The target was a bacterial thioesterase.

Target sequence: MNAFLNASDKTFEYALTIREAHLDTYGHVNNACYVQMFEEARWELITQNGYGIDRVAGSRRGPVILAMDVKFRREVHNRERVVIRTRVTGYPDKIGWMEQILHNEKGEPACVAKFTFGLFDLDKRVLVAPTEEWKRAIGL

Starting minibinder sequence: SMTPFQKSVQEDLKSTFKKLFKLYEIAQKNPGNEELREELKEFVKLLVDYYEALIANGQLPEQEELAKMHERGVEIRKRLQ

Backbone model:
Amino acid sequence: MNAFLNASDKTFEYALTIREAHLDTYGHVNNACYVQMFEEARWELITQNGYGIDRVAGSRRGPVILAMDVKFRREVHNRERVVIRTRVTGYPDKIGWMEQILHNEKGEPACVAKFTFGLFDLDKRVLVAPTEEWKRAIGL
Amino acid sequence: SMTPFQKSVQEDLKSTFKKLFKLYEIAQKNPGNEELREELKEFVKLLVDYYEALIANGQLPEQEELAKMHERGVEIRKRLQ
């Protein structure tokens, strides 16, 4: 049987506590801040796996987000301890897909996102096929 | 005219559609493989939705070859329902 989507069997967790800087006027997490927290989680994930900013600079190849679909399911309040769960759901060629879900303090999905991404060559300014190093960094 | 990045995305989309078509052929030859069928349902949805969003938002110009691949992708999605 040929390879399927090359989805990762690994889920990465990133825990954080909501602070005043994350809140909108109503005292709930600002919609844009979810996107920022998802980015933090992605950078922590690849940094822990050896593909941090120094490695991006050295290899001249780093992540790029091409599209996102974000759904806001539940409000999240100040001082909640939340967990972002991240998993690559498919990477059959140069275009990959990743799911990130922020779970509230009760463990319920509060924000569900799907990202379209790739590995960007910083010099040539194009997507490239994922390297083995990049695959390992994102749990493949 | 297209930027180098847009040209790269266009070529990447063509390559990804070709992968979808190859996997669909395998699935047709292996009709009992439910795992492959379910993965194909997700794959075609992600790919078709991404392409349609790029076109709808004016982020890529229409191109005949890719438009035909998109039409086939839509057909595959329908058959997998």

All structures and binding effects described here were predicted by computation, and none was measured in an experiment.

## Mutant 1: position 47

With p.Leu47Asp in the binder's second helix, computed binding went down sharply. Leu47 had only grazed target Trp97, yet the mutant could not be placed on the target with confidence. A charge here may have disturbed the binder's own hydrophobic packing. The starting design remained the parent.

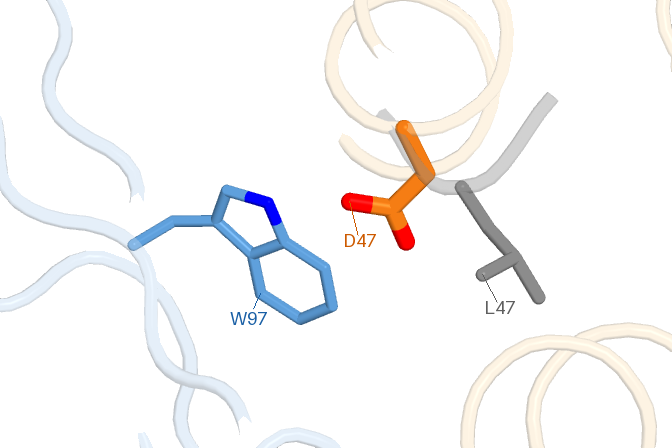
The p.Leu47Asp site beside target Trp97, with the old side chain in gray, the new one in orange and the target in blue. In every panel, a dashed line is a polar contact in that particular model; the text counts only contacts that most of the models share.

## Mutant 2: position 12

The first-helix substitution p.Asp12Ser gave much higher predicted affinity, and this mutant became the parent. Serine still lay against target Lys94 and Ile95, but without aspartate's salt bridge to Lys94, while binder Glu39 gained a hydrogen bond to the backbone of target Phe4. Perhaps burying a carboxylate near target Asp93 had cost more than the salt bridge repaid.

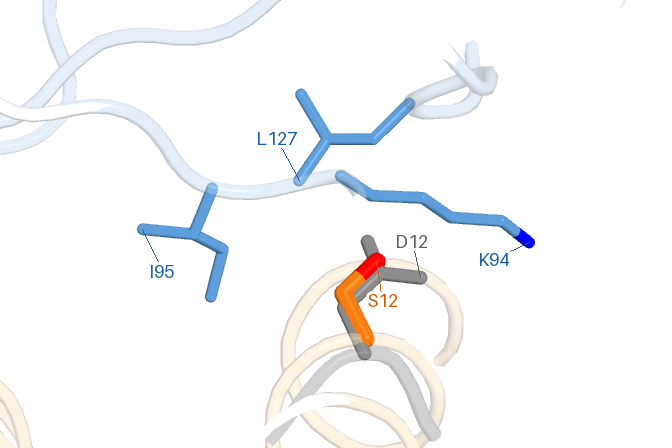
The p.Asp12Ser site with target Lys94, Ile95 and Leu127.

## Mutant 3: position 13

The modelled interface deteriorated badly with p.Leu13Phe. Both side chains reached from the first helix to target Ile95, but in the mutant, binder Tyr50 lost its contact with that residue. The larger, stiffer ring probably crowded a spot that leucine already filled.

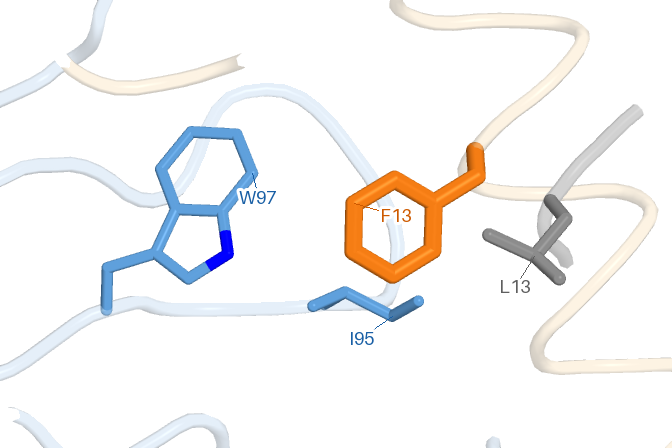
The p.Leu13Phe site with target Ile95 and Trp97.

## Mutant 4: position 16

The predicted effect of p.Thr16Trp was strongly negative. From the first helix, threonine had brushed target Asp93, Ile95 and Trp97; with tryptophan, no reliable binding arrangement emerged. Those light contacts apparently did not mean there was room for an indole.

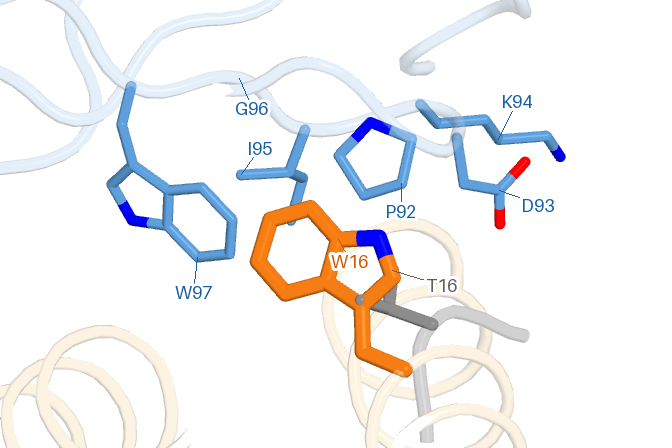
The p.Thr16Trp site along the target stretch from Pro92 to Trp97.

## Mutant 5: position 47

Computed binding fell steeply with p.Leu47Arg. Leucine's marginal contact with target Trp97 again gave way to a complex that could not be modelled confidently. Since both charges had fared alike, the position likely needed a nonpolar side chain, possibly to support the helical bundle.

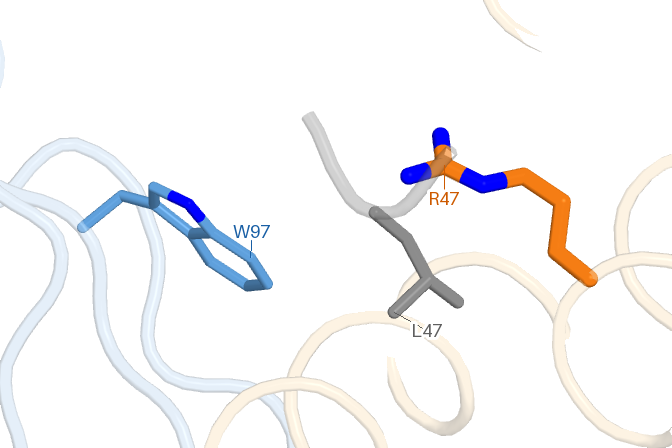
The p.Leu47Arg mutant laid onto the parent's pose, beside target Trp97.

## Mutant 6: position 19

Predicted affinity was about the same with p.Lys19Tyr, and the parent was retained. Lysine, on the first helix, had skimmed target Pro92, whereas tyrosine rested against target Phe4 and Pro92 and hydrogen-bonded to the Phe4 backbone. Gains elsewhere included a salt bridge from binder Glu42 to target Lys114, but binder Ser15 and Glu39 lost their hydrogen bonds to the target. These changes may have cancelled out.

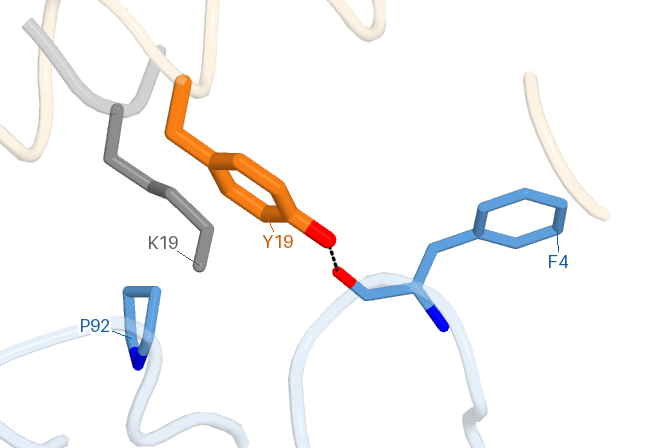
The p.Lys19Tyr site with target Phe4 and Pro92.

## Mutant 7: position 19

The substitution p.Lys19Arg left computed binding essentially unchanged and was not kept. Arginine preserved the positive charge and made only glancing contact with target Phe4 and Pro92, much as lysine had with Pro92. The position seemed tolerant.

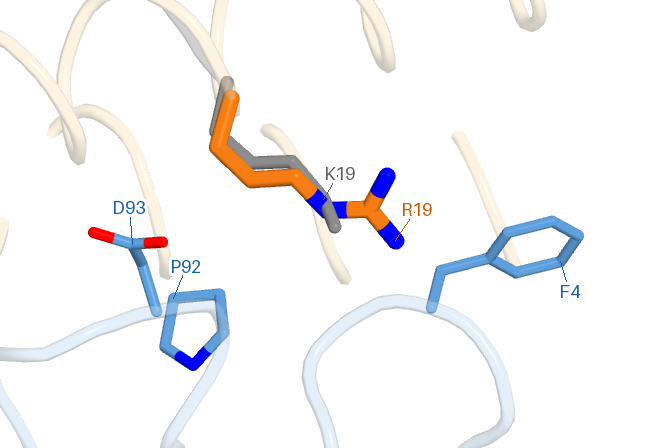
The p.Lys19Arg site with target Phe4, Pro92 and Asp93.

## Mutant 8: position 46

With p.Leu46Glu in the second helix, predicted affinity was lower. Leucine had leaned on target Trp97; glutamate found no stable partner, and the binder shifted. Binder Thr16 and Lys19 picked up contacts with target Asp93, but binder Leu13 left target Ile95, and binder Leu36 and Glu39 lost interactions with target Phe4. Leucine's fit against the indole probably helped hold the binder in register.

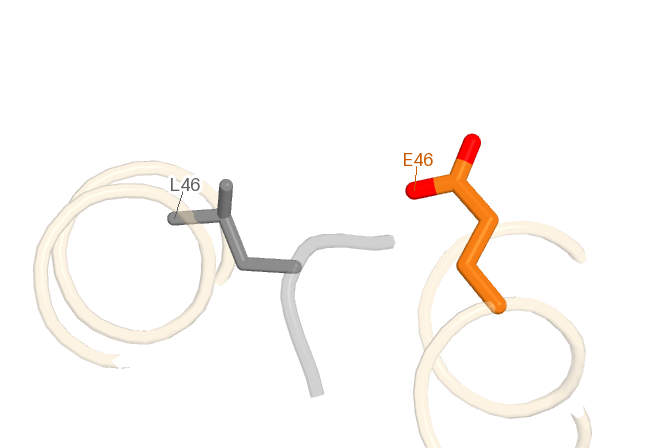
The p.Leu46Glu site, with the parent laid onto the new pose and no target residue close enough to draw.

## Mutant 9: position 5

The predicted effect of p.Phe5Tyr was neutral, so the parent stayed. Near the start of the first helix, either ring sat against target Leu66 and Phe120, suggesting that the hydroxyl added little. Binder Glu39 lost its contacts with target Phe4 without an evident penalty.

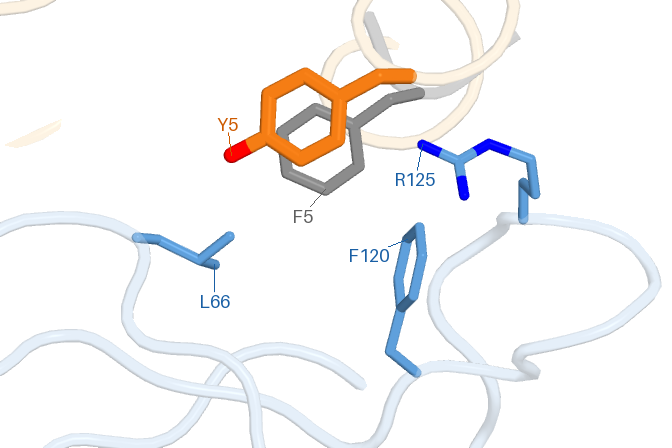
The p.Phe5Tyr site with target Leu66, Phe120 and Arg125.

## Mutant 10: position 23

The modelled interface improved greatly with p.Leu23Ala, which joined p.Asp12Ser in the parent. Alanine kept leucine's contact from the first helix to target Phe4, and binder Tyr50 gained one with target Trp97. The smaller side chain may have let the Phe4 ring settle more comfortably between the helices, although the contacts alone did not explain so large an effect.

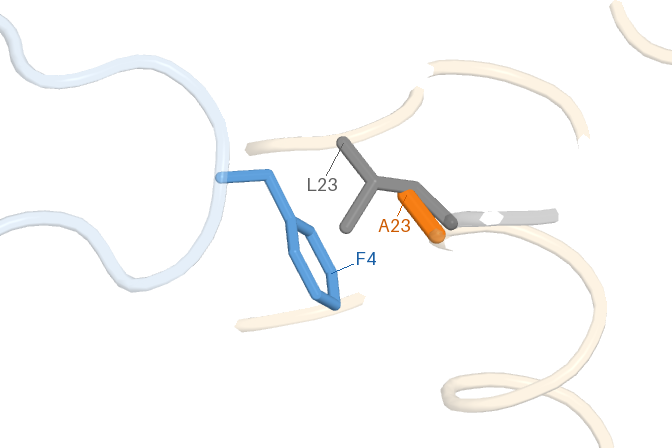
The p.Leu23Ala site with target Phe4.

## Mutant 11: position 50

Computed binding hardly moved with p.Tyr50Leu, which was not carried forward. From the second helix, tyrosine had covered target Leu66, Ala67, Ile95, Trp97 and Thr116; leucine missed Trp97 and scarcely reached the rest. Binder Lys19 and Phe43 also lost contacts with target Pro92. New interactions may have compensated, including a backbone hydrogen bond between binder Phe5 and target Arg125 and contact between binder Thr16 and target Ile95.

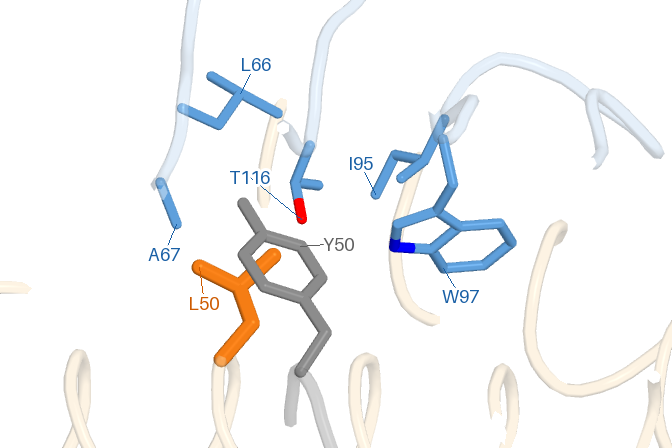
The p.Tyr50Leu site with target Leu66, Ala67, Ile95, Trp97 and Thr116.

## Mutant 12: position 27

With p.Ala27Val, computed binding went up, and the mutant became the parent. Alanine, near the end of the first helix, had made no persistent contact with the target, whereas valine reached target Phe4. Its two extra methyl groups plausibly extended the hydrophobic wall around that ring.

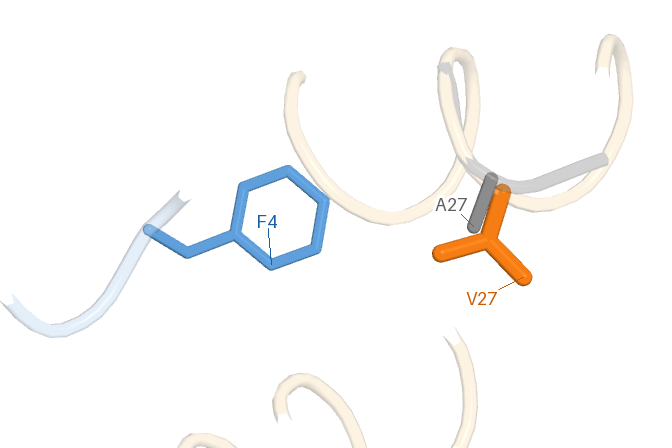
The p.Ala27Val site with target Phe4.

## Mutant 13: position 9

The first-helix substitution p.Val9Ile made no appreciable difference to predicted affinity and was not retained. Isoleucine turned valine's faint contacts with target Leu66 and Leu127 into firmer packing. That suited the nonpolar patch chemically, and the contacts did not reveal why no benefit followed.

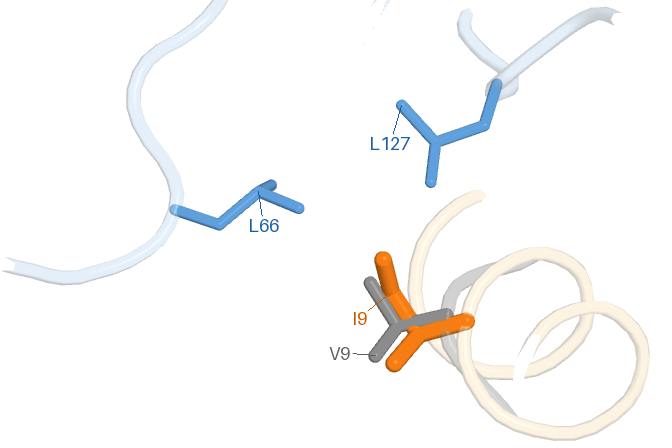
The p.Val9Ile site with target Leu66 and Leu127.

## Mutant 14: position 46

Predicted affinity was far lower with p.Leu46Tyr. Like glutamate, tyrosine lost leucine's contact with target Trp97 and found no lasting replacement, and the binder moved. Binder Ala23, Ile26 and Val27 all came away from target Phe4, although binder Leu20 now met it and binder Phe5 reached target Val64. With both an acid and a large aromatic disfavored, the site appeared to need a compact aliphatic side chain.

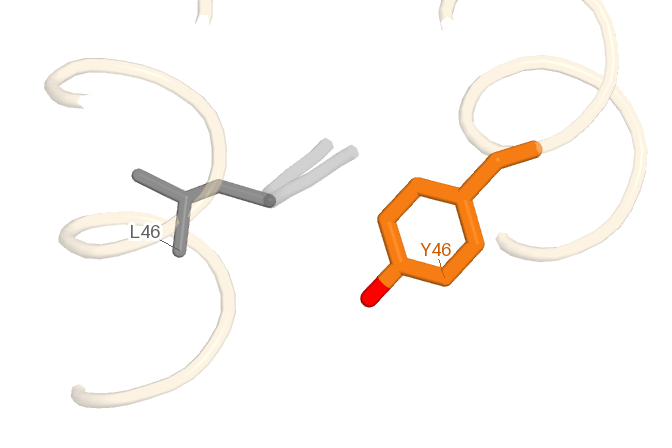
The p.Leu46Tyr site, with the parent laid onto the new pose and no target residue near enough to show.

## Mutant 15: position 26

The modelled interface was about as favorable with p.Ile26Glu as without it, and the parent stood. Glutamate maintained isoleucine's contact from the first helix to target Phe4, though binder Leu40 lost its own. Presumably the methylenes could touch the ring while the carboxylate faced solvent.

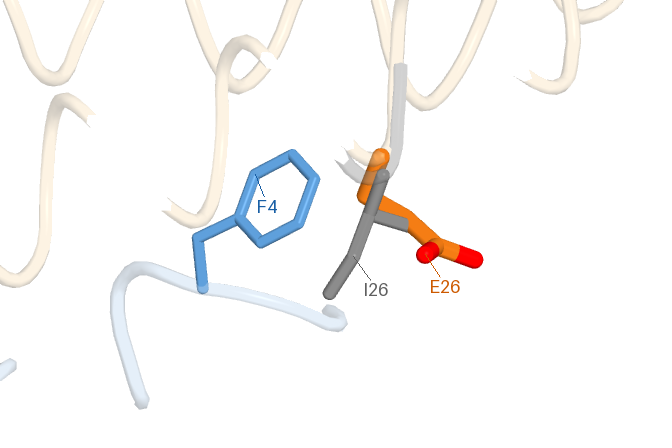
The p.Ile26Glu site with target Phe4.

## Mutant 16: position 5

On a parent now carrying Ala23 and Val27, p.Phe5Tyr again left computed binding about level and was not kept. Tyrosine reproduced phenylalanine's contacts with target Leu66 and Phe120. Agreement across two backgrounds suggested that either aromatic ring would serve.

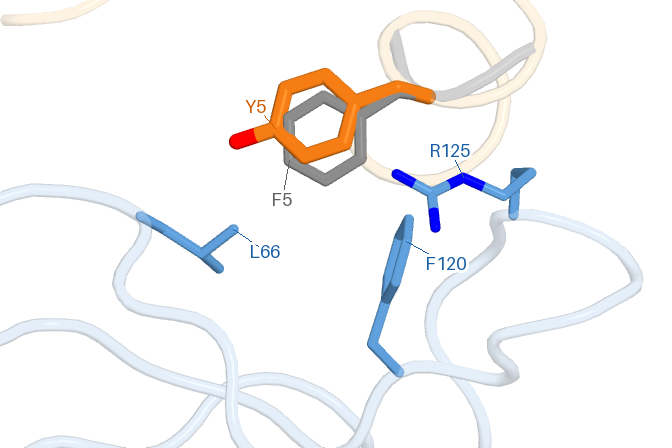
The p.Phe5Tyr site beside target Leu66, Phe120 and Arg125.

## Mutant 17: position 50

Repeated on the current parent, p.Tyr50Leu had a strongly negative predicted effect. Leucine held on to target Ile95 but gave up tyrosine's contacts with target Leu66, Ala67, Trp97 and Thr116. Binder Phe5 gained a backbone hydrogen bond to target Arg125 and contact with target Leu127, apparently too little to compensate. This parent differed from that of mutant 11 only by p.Ala27Val, so a closer fit around target Phe4 may have left the binder less free to adjust.

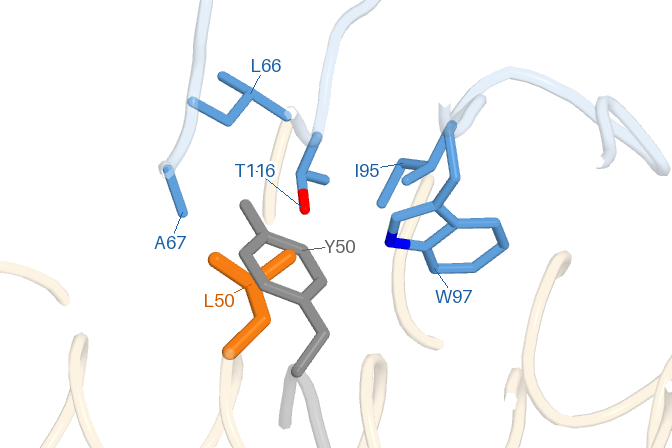
The p.Tyr50Leu site among target Leu66, Ala67, Ile95, Trp97 and Thr116.

## The resulting design

The best design was mutant 12, carrying p.Asp12Ser + p.Leu23Ala + p.Ala27Val. Its predicted affinity was much higher than that of the starting design, and its interface was modelled with confidence.

Final sequence: SMTPFQKSVQESLKSTFKKLFKAYEIVQKNPGNEELREELKEFVKLLVDYYEALIANGQLPEQEELAKMHERGVEIRKRLQ

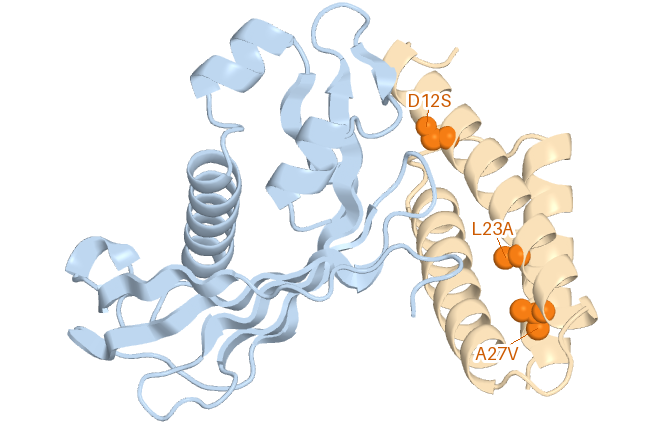
The whole final complex, with the target in pale blue, the binder in pale orange and the side chains of p.Asp12Ser + p.Leu23Ala + p.Ala27Val as orange spheres.

## What the predictions favored

The predictions favored a hydrophobic cradle for target Phe4, formed by binder Ala23, Ile26, Val27, Leu36, Leu40 and Phe43. Size mattered in both directions: alanine outdid leucine at 23, and valine outdid alanine at 27, while position 26 tolerated a charge. Binder Glu39 hydrogen-bonded to the backbone of the same target loop, though it was never varied.

Against the target's strands, the models favored leucine at binder position 46 for target Trp97, a broad tyrosine ring at 50, and either phenylalanine or tyrosine at 5 for target Leu66 and Phe120. Along the target loop from Pro92 to Ile95, they preferred small, neutral serine at binder position 12 and leucine at 13. Binder Ser15 and Lys19 supplied polar contacts to target Asp93, although Lys19 had been replaceable in an earlier parent.

The changes to avoid, by these predictions, were a charge at binder position 47, an acid at 12 or 46, and bulky aromatics at 13, 16 or 46. Extra contacts did not reliably raise computed binding, and a substitution tolerated in one parent, such as leucine at 50, could be costly in the next.